# An antibody Fv against a Nocardia alpha/beta hydrolase

The target was an alpha/beta hydrolase from Nocardia, possibly one domain of a larger protein. The site comprised a helix, adjacent strands and the loops leading away from them.

Target sequence: MTSTPARCRVAELRLRAAVAGRRARVYWPGPTGPPRPLLMLFDIGNPSGAAEFDDLSRTLSATGDFIVFAVRYDLRPEQRQAIESDATRALEWAADHAAELDADSARLLIGGRGAGGALATAVRRMAREQGWPPILRQLMIPTF

Starting Fv: VH: EVQLVQSGAEVKKPGESLKISCKGSGYTFRFDAIHWVRQAPGQRLEWMGSIYLDSGTEAYNQKFKDRFVFSLDTSVSTAYLQISSLKAEDTAVYYCARSHRFKMDYWGQGTTVTVSS VL: DIQMTQSPSSVSASVGDRVTITCSASQGIYKRLNWYQQKPGKAPKLLIYHVSTLQSGVPSRFSGSGSGTDFTLTISSLQPEDFATYYCQYAIALITTFGGGTKLEIK

Co-folded model of the target and the binder:
Amino acid sequence: MTSTPARCRVAELRLRAAVAGRRARVYWPGPTGPPRPLLMLFDIGNPSGAAEFDDLSRTLSATGDFIVFAVRYDLRPEQRQAIESDATRALEWAADHAAELDADSARLLIGGRGAGGALATAVRRMAREQGWPPILRQLMIPTF
Amino acid sequence: EVQLVQSGAEVKKPGESLKISCKGSGYTFRFDAIHWVRQAPGQRLEWMGSIYLDSGTEAYNQKFKDRFVFSLDTSVSTAYLQISSLKAEDTAVYYCARSHRFKMDYWGQGTTVTVSS
Amino acid sequence: DIQMTQSPSSVSASVGDRVTITCSASQGIYKRLNWYQQKPGKAPKLLIYHVSTLQSGVPSRFSGSGSGTDFTLTISSLQPEDFATYYCQYAIALITTFGGGTKLEIK
């Protein structure tokens, strides 16, 4: 029996949001185990980038041994503050439901690709200003 | 005490729609979800998806991403499953169940749906 | 996706017998395994969660064990009310999969 490459279990979520991008995916690495760190992963772009973002999310989950909570928003500069608010609510939901996600709420991480990285920075700032949820660190994701 | 009471049996024709209700009482748990599980005659339990009571966030089994819509009316503590464009293979018993701490500990009584010509 | 395989698919036994039902996962599921009992025409009833913890009100003749990929439900001395179908479940809130069931019938 040949082993397969690292596989992610994936769940689809429908989020309530005021802007486009009401879908999220949660990726769990390899075998189920004790609660893992959770990475909130953001992307902003047009629909053609969704497959690349899915590939990135799977890779990060597998190699980093993270639960990846991945949210993608459409590129709409006029809605930047609304997107930041919606992204902050997604982080808050994930923190509130960390146990349900099989995640360790004490080890929340945040990151994003390209414009999603700037979104992650804005969301982390908003969480710090509100005093919750605590974010352990931000990961820098290379743009390809 | 947690109770889940589902709407009554339905007999439908292919192409029609229906909406099953699941009324809860005795709980206000902010992190609980209502799950929908179906069981075709003689078949295993099949998880369809869930909806979280605090936010209306839905998780769903990809098999049921089309034609199956979950919703909540929190003013009457009721979750709904709507099925459109019914097919004969939708004939099954549909259960709602509350999850709490990784377990489905309270179940509705089931709603029998029969889809036939 | 994680697949849950139960065996046997059915078993016939007499009152007083010890019965063991197995559940295998296609990959490690740690302790995310529950057991349910379902009688004909009724909703499933939670018996055991987290592999081995009995739900409140469940008789002590029921027990669960296992780890990793292989799990068992044991009924130490079968009673008439235990004839039912038993399902294992891999459960985290956003991903759950039931096994195919094991029907326990009276001889």

All structures and binding outcomes described here were computed, and none was measured. Binder residues carry the prefix H: (heavy chain) or L: (light chain), while target residues have no prefix. Numbering is sequential along each chain and follows no antibody scheme. Each variant was built on the working design, the best one up to that point, and compared with it.

## CDR-H2 between the helix and the strand

The H:D54W + H:S55V + L:R32W variant looked, in prediction, like a far worse binder than the starting design. H:D54 and H:S55 had hydrogen-bonded to helix residues H97 and W93, while L:R32 in CDR-L1 had bonded to the G33 backbone and paired with D102. The hydrophobic replacements were ill suited to these polar roles, but the variant could not be placed reliably on the target, so its contacts were unknown.

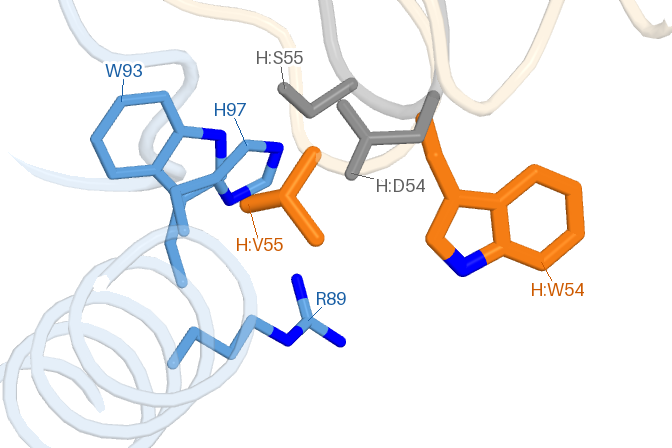
H:S55V and H:D54W overlaid on the earlier pose near R89, W93 and H97, with old side chains gray, new ones orange and target residues blue. Here and below, any dashes link polar atoms that lie close in one sampled model; the text goes by what most predictions agree on, which may be fewer bonds.

The predicted consequence of H:T57S + H:E58D + L:A93D was greatly weakened binding. H:T57 had rested against L13 and W93, H:E58 had formed a salt bridge with R14, and L:A93 in CDR-L3 had touched E100. No dependable pose emerged. Shortening the CDR-H2 side chains and putting an acid beside E100 were both plausible costs.

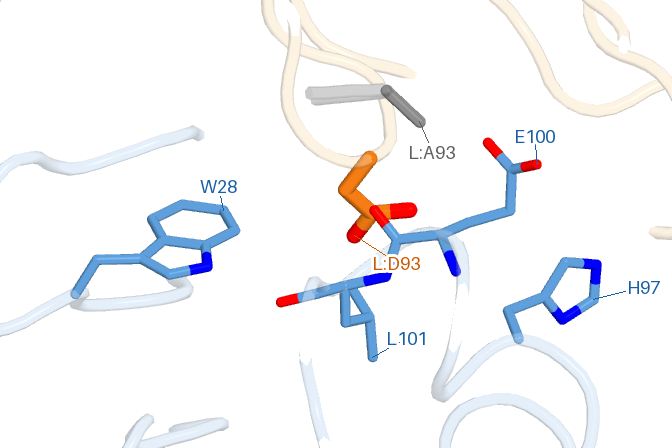
L:A93D overlaid on the earlier pose, among W28, H97, E100 and L101.

For H:T57M + H:E58D, modelled binding was much weaker than that of the working design. Methionine offered L13 and W93 a longer nonpolar side chain, and aspartate kept the charge facing R14. The complex was too uncertain to show why the pair fared poorly.

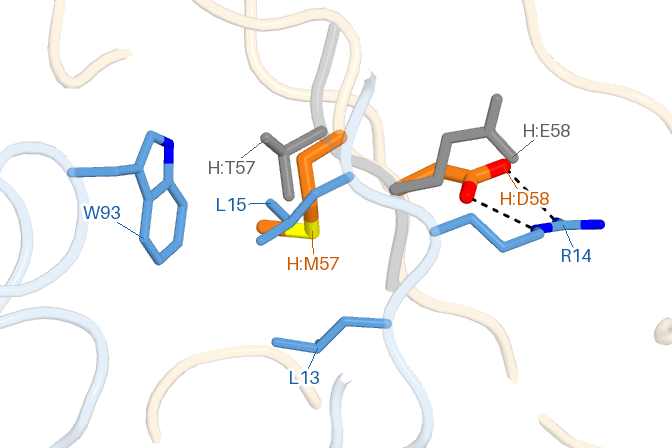
H:T57M and H:E58D with L13, R14, L15 and W93.

On its own, H:E58D was predicted to weaken the interaction. Aspartate kept the backbone hydrogen bond and salt bridge with R14 but no longer lay against that residue, and framework residue H:Y60 lost its packing with E12. H:T57 reached L15 and H:R101 bonded to E100, apparently without making up for the looser fit along the strand.

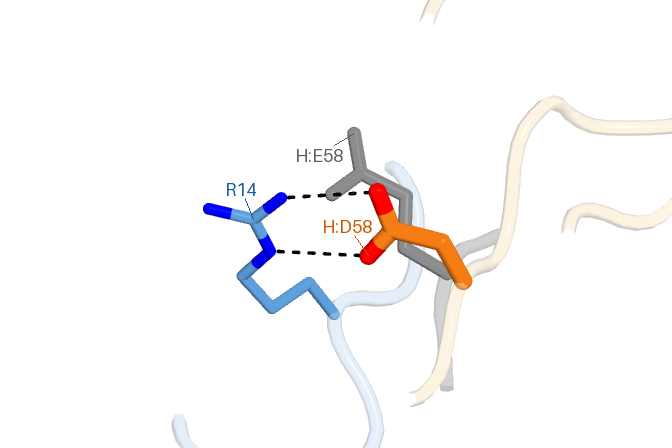
H:E58D beside R14.

With H:T57Y + H:E58M + L:I29H, the computed result was a large loss. Tyrosine added a bulky ring near L13 and W93, methionine removed the charge that had paired with R14, and histidine replaced a CDR-L1 residue that had only grazed T32. Without a credible pose, these effects could not be separated.

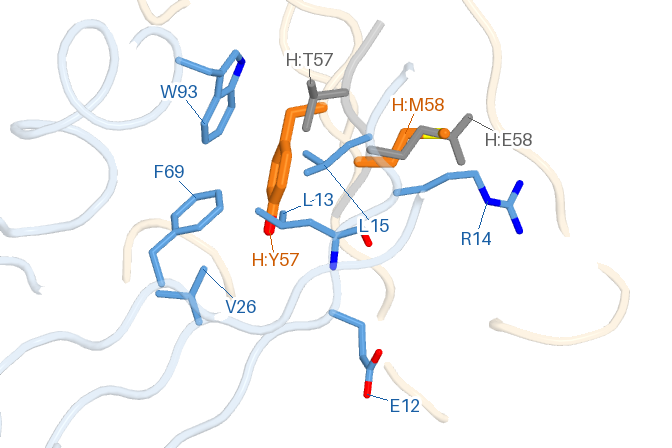
H:T57Y and H:E58M overlaid on the earlier pose, near L13, R14, L15 and W93.

The H:F31K + H:Y52F + H:E58D variant was a better predicted binder and became the working design. In CDR-H1, H:K31 kept the phenylalanine's contacts with D96 and H97, reached E100 and hydrogen-bonded to the D96 backbone. H:F52 stayed against W93 and H97 and also met E100. H:D58 held the R14 backbone while its salt bridge moved to R16. Since H:E58D alone had been unfavorable, the gain probably involved the other replacements, with lysine a natural match for the acidic helix.

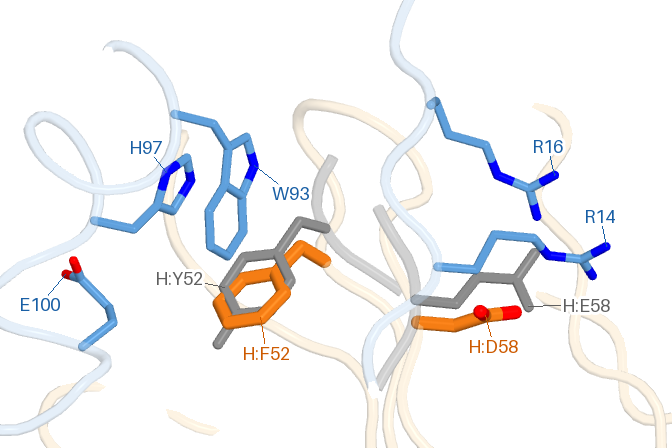
H:E58D and H:Y52F with R14, R16, W93, H97 and E100.

## The helix face and the CDR-L1 edge

The H:R30W + L:Q27F + L:Y90W variant looked like a worse binder in the model. H:W30 gave up the arginine's salt bridge to D96 and found no lasting partner. L:F27 settled against R7 and G30, where glutamine had made only glancing contact. In CDR-L3, L:W90 touched R9 and T32 but lacked the tyrosine's hydrogen bonds to them. Added aromatic surface seemed a poor exchange for polar bonds.

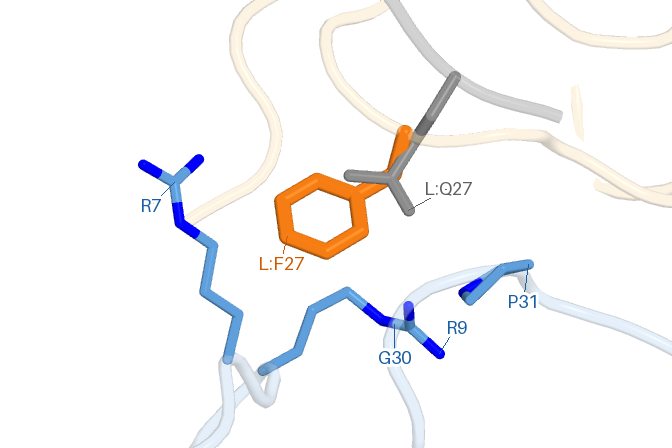
L:Q27F near R7, R9, G30 and P31.

The expected consequence of H:K31M + L:Q27D + L:I92A was roughly preserved binding, and the working design was kept. H:M31 still lay against D96 and H97 but lost the backbone bond and the E100 contact. L:D27 made no persistent contact, and L:A92 in CDR-L3 gave up the isoleucine's hold on W28 and D102. New H:Y60 contacts with E12 and R14 may have compensated.

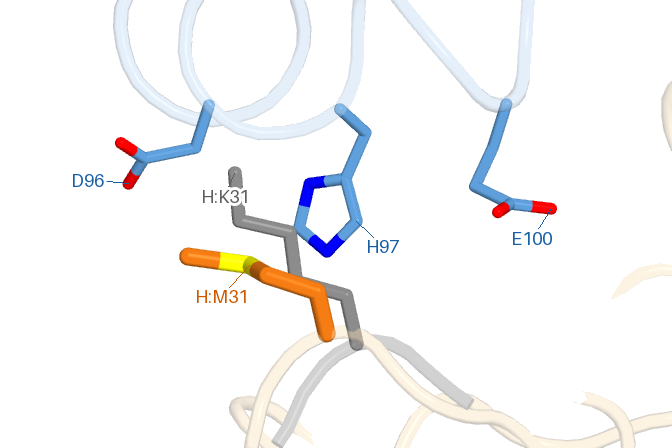
H:K31M beside D96, H97 and E100.

For H:K31R + H:F52L + L:R32K, predicted binding was far weaker. The charges were conserved, but the groups facing D96 and D102 changed shape, and leucine removed the aromatic ring beside W93 and H97. The model settled on no trustworthy arrangement, leaving the cause open.

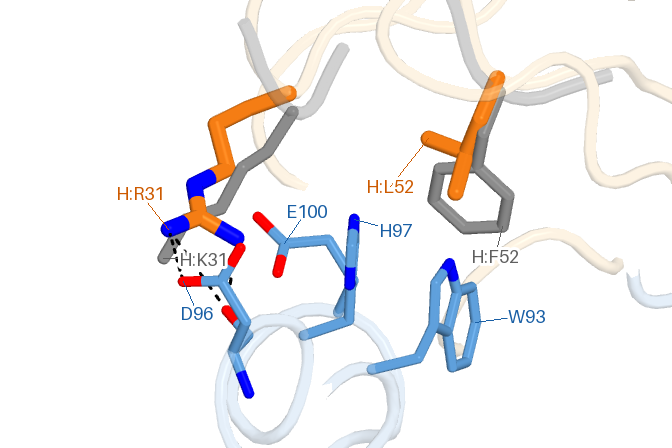
H:K31R and H:F52L with W93, D96, H97 and E100.

Together, L:Y30F + L:R32L weakened the modelled interaction. L:F30 kept the tyrosine's contacts with T32 and G33 but not P34. L:L32 lost both the D102 salt bridge and the G33 backbone bond, with nothing steady in return. Hydrogen bonds from L:G28 and L:Y90 to T32 also disappeared, suggesting that the grip on this loop depended on polar groups.

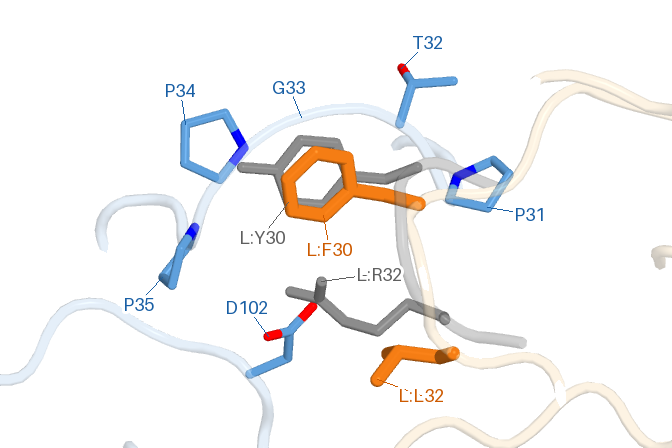
L:Y30F and L:R32L beside the P31–P35 loop and D102.

## The strands and their neighboring loops

With L:I95L, the computed result was a gain, and the replacement was carried forward. This CDR-L3 leucine kept the isoleucine's contacts with R9 and W28 and added A11, so moving the side-chain branch outward apparently suited the strand surface. In CDR-H3, H:R101 gained a backbone hydrogen bond to E100 and H:F102 met A99, although H:K31 lost its bond to D96.

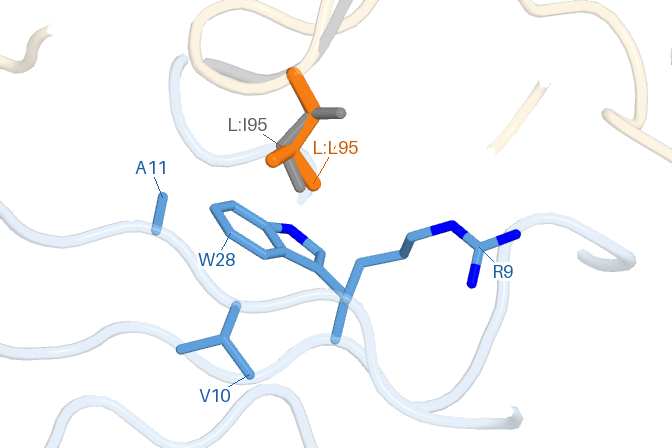
L:I95L against R9, V10, A11 and W28.

The H:G56R variant was a far worse predicted binder than the working design. The CDR-H2 glycine had hydrogen-bonded to R16 through its backbone. Arginine lost that bond and pressed its own positive charge close to R16. Repulsion was a likely cause, perhaps compounded by losing glycine's backbone freedom.

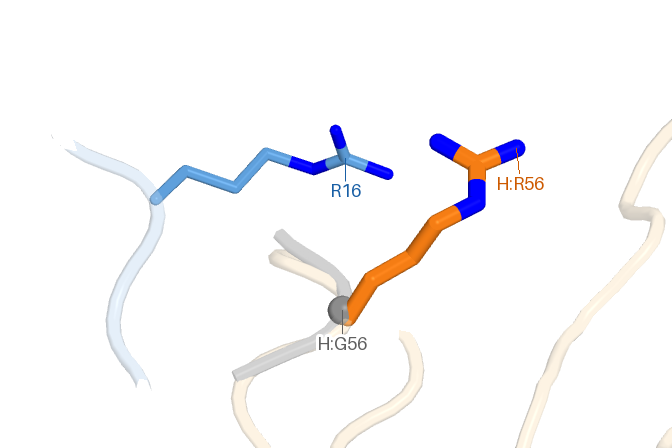
H:G56R beside R16.

The H:T57M + L:I92N variant looked like a better binder in prediction and became the working design. H:M57 covered L13, L15 and W93, as threonine had, and also touched R14. L:N92 stayed against W28 but left D102. H:K31 regained its D96 backbone bond and H:D58 paired with R16, while CDR-L1 lost contacts with P31. Methionine plausibly suited the hydrophobic patch, but it was not tested alone, and its earlier poor showing with H:E58D suggested that context mattered.

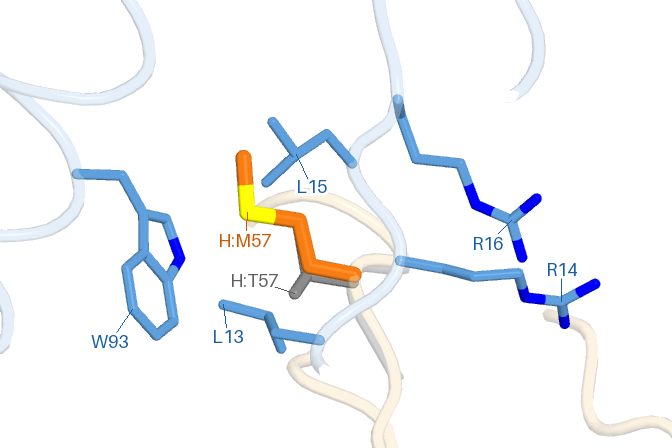
H:T57M with L13, R14, L15, R16 and W93.

The predicted consequence of H:K31R + L:Y30N was greatly weakened binding. H:R31 reproduced the lysine's contacts with D96 and H97, whereas L:N30 touched only T32 and left G33 and P34 uncovered. The H:G56 bond to R16 and an H:Y60 bond to R14 also went. Losing the ring was the more visible local defect, though arginine could not be cleared.

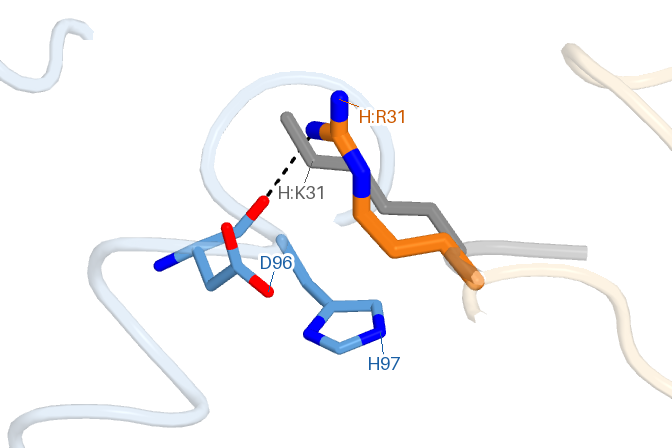
H:K31R beside D96 and H97.

## The hydrophobic cleft and the adjoining helix

For L:L94Y, modelled binding was much weaker. The CDR-L3 leucine had nestled among A11, V26, W28 and L101, between the strands and the helix. The variant had no reliable pose, but a longer, rigid side chain with a hydroxyl was probably a poor fit for this nonpolar cleft.

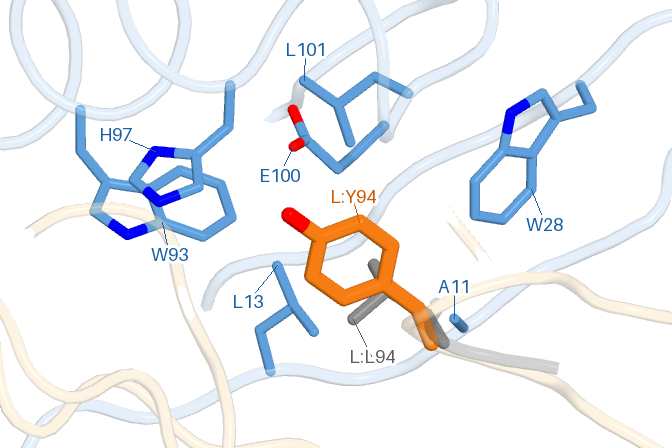
L:L94Y among A11, L13, W28, W93, H97, E100 and L101.

Combined, H:F52L + H:G56T + L:G28A were predicted to weaken the interaction severely. They removed the ring beside W93 and H97 and added side chains to glycines whose backbones had bonded to R16 and T32. Distorted loops or poorer helix packing could have been responsible, but the placement was too doubtful to tell.

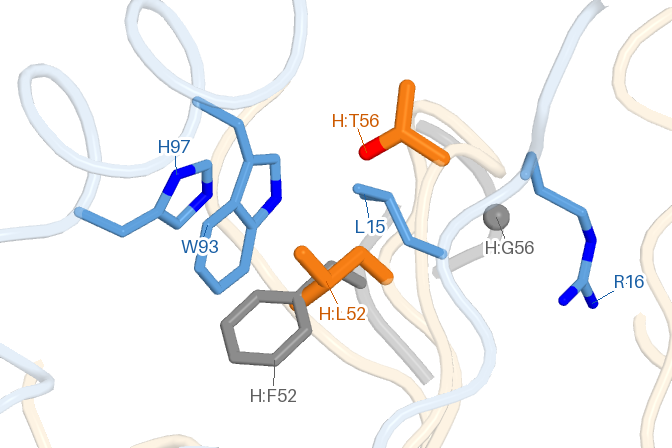
H:F52L and H:G56T with L15, R16, W93 and H97.

With H:A33L, the computed result was a gain, and the replacement was kept. The CDR-H1 alanine had made no lasting contact, whereas leucine reached E100, presumably along its aliphatic stem. H:F52 regained E100, H:R101 met A99 and L:L94 reached L13. This closer fit apparently outweighed losses that included the salt bridge from H:R30 to D96.

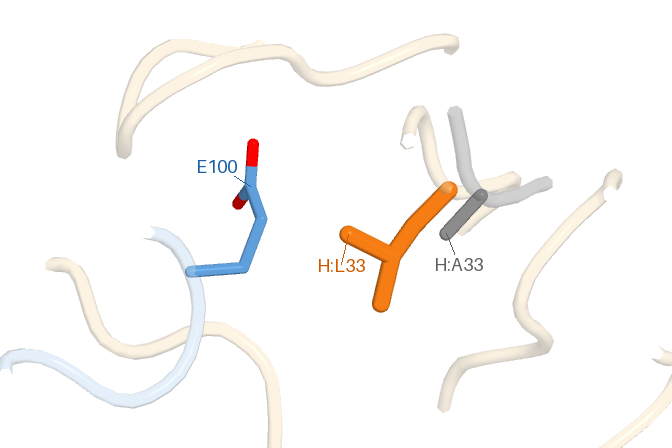
H:A33L beside E100.

## What the predictions favored at this site

The best design overall carried H:F31K + H:A33L + H:Y52F + H:T57M + H:E58D + L:I92N + L:I95L. It was predicted to bind far better than the starting Fv, with a confidently modelled interface.

Final Fv: VH: EVQLVQSGAEVKKPGESLKISCKGSGYTFRKDLIHWVRQAPGQRLEWMGSIFLDSGMDAYNQKFKDRFVFSLDTSVSTAYLQISSLKAEDTAVYYCARSHRFKMDYWGQGTTVTVSS VL: DIQMTQSPSSVSASVGDRVTITCSASQGIYKRLNWYQQKPGKAPKLLIYHVSTLQSGVPSRFSGSGSGTDFTLTISSLQPEDFATYYCQYANALLTTFGGGTKLEIK

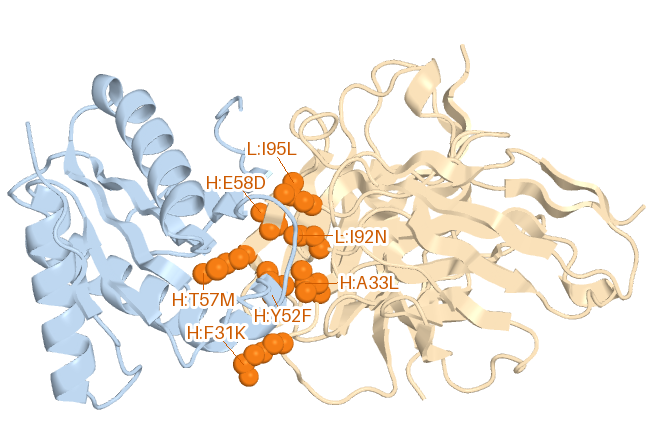
The whole final complex, with the target pale blue, the binder pale orange and side chains that differ from the start as orange spheres.

The predictions favored snug aliphatic side chains at the center of the site: leucine at L:94 in the cleft by W28 and L101, at L:95 over A11 and W28, and at H:33 against E100. These preferences had the clearest support, each coming from a single replacement. Methionine at H:57 over L13, L15 and W93, and phenylalanine at H:52 against W93 and H97, gained only in combinations.

Around that center, the favored designs matched the target's polar groups. H:K31 faced D96, L:R32 paired with D102, and an acid at H:58 faced R14 and R16, though aspartate alone was no improvement on glutamate. H:D54, H:S55 and L:Y90 supplied hydrogen bonds to H97, W93 and R9. The glycines H:G56 and L:G28 bonded through their backbones to R16 and T32, and L:Y30 covered the T32–P34 loop. H:31 and L:92 appeared to allow some latitude.

The predictions argued most directly against arginine at H:56 beside R16 and tyrosine at L:94. On weaker evidence from combined replacements, they also disfavored losing the rings at H:52 and L:30, replacing L:R32, and trading polar partners for hydrophobic bulk.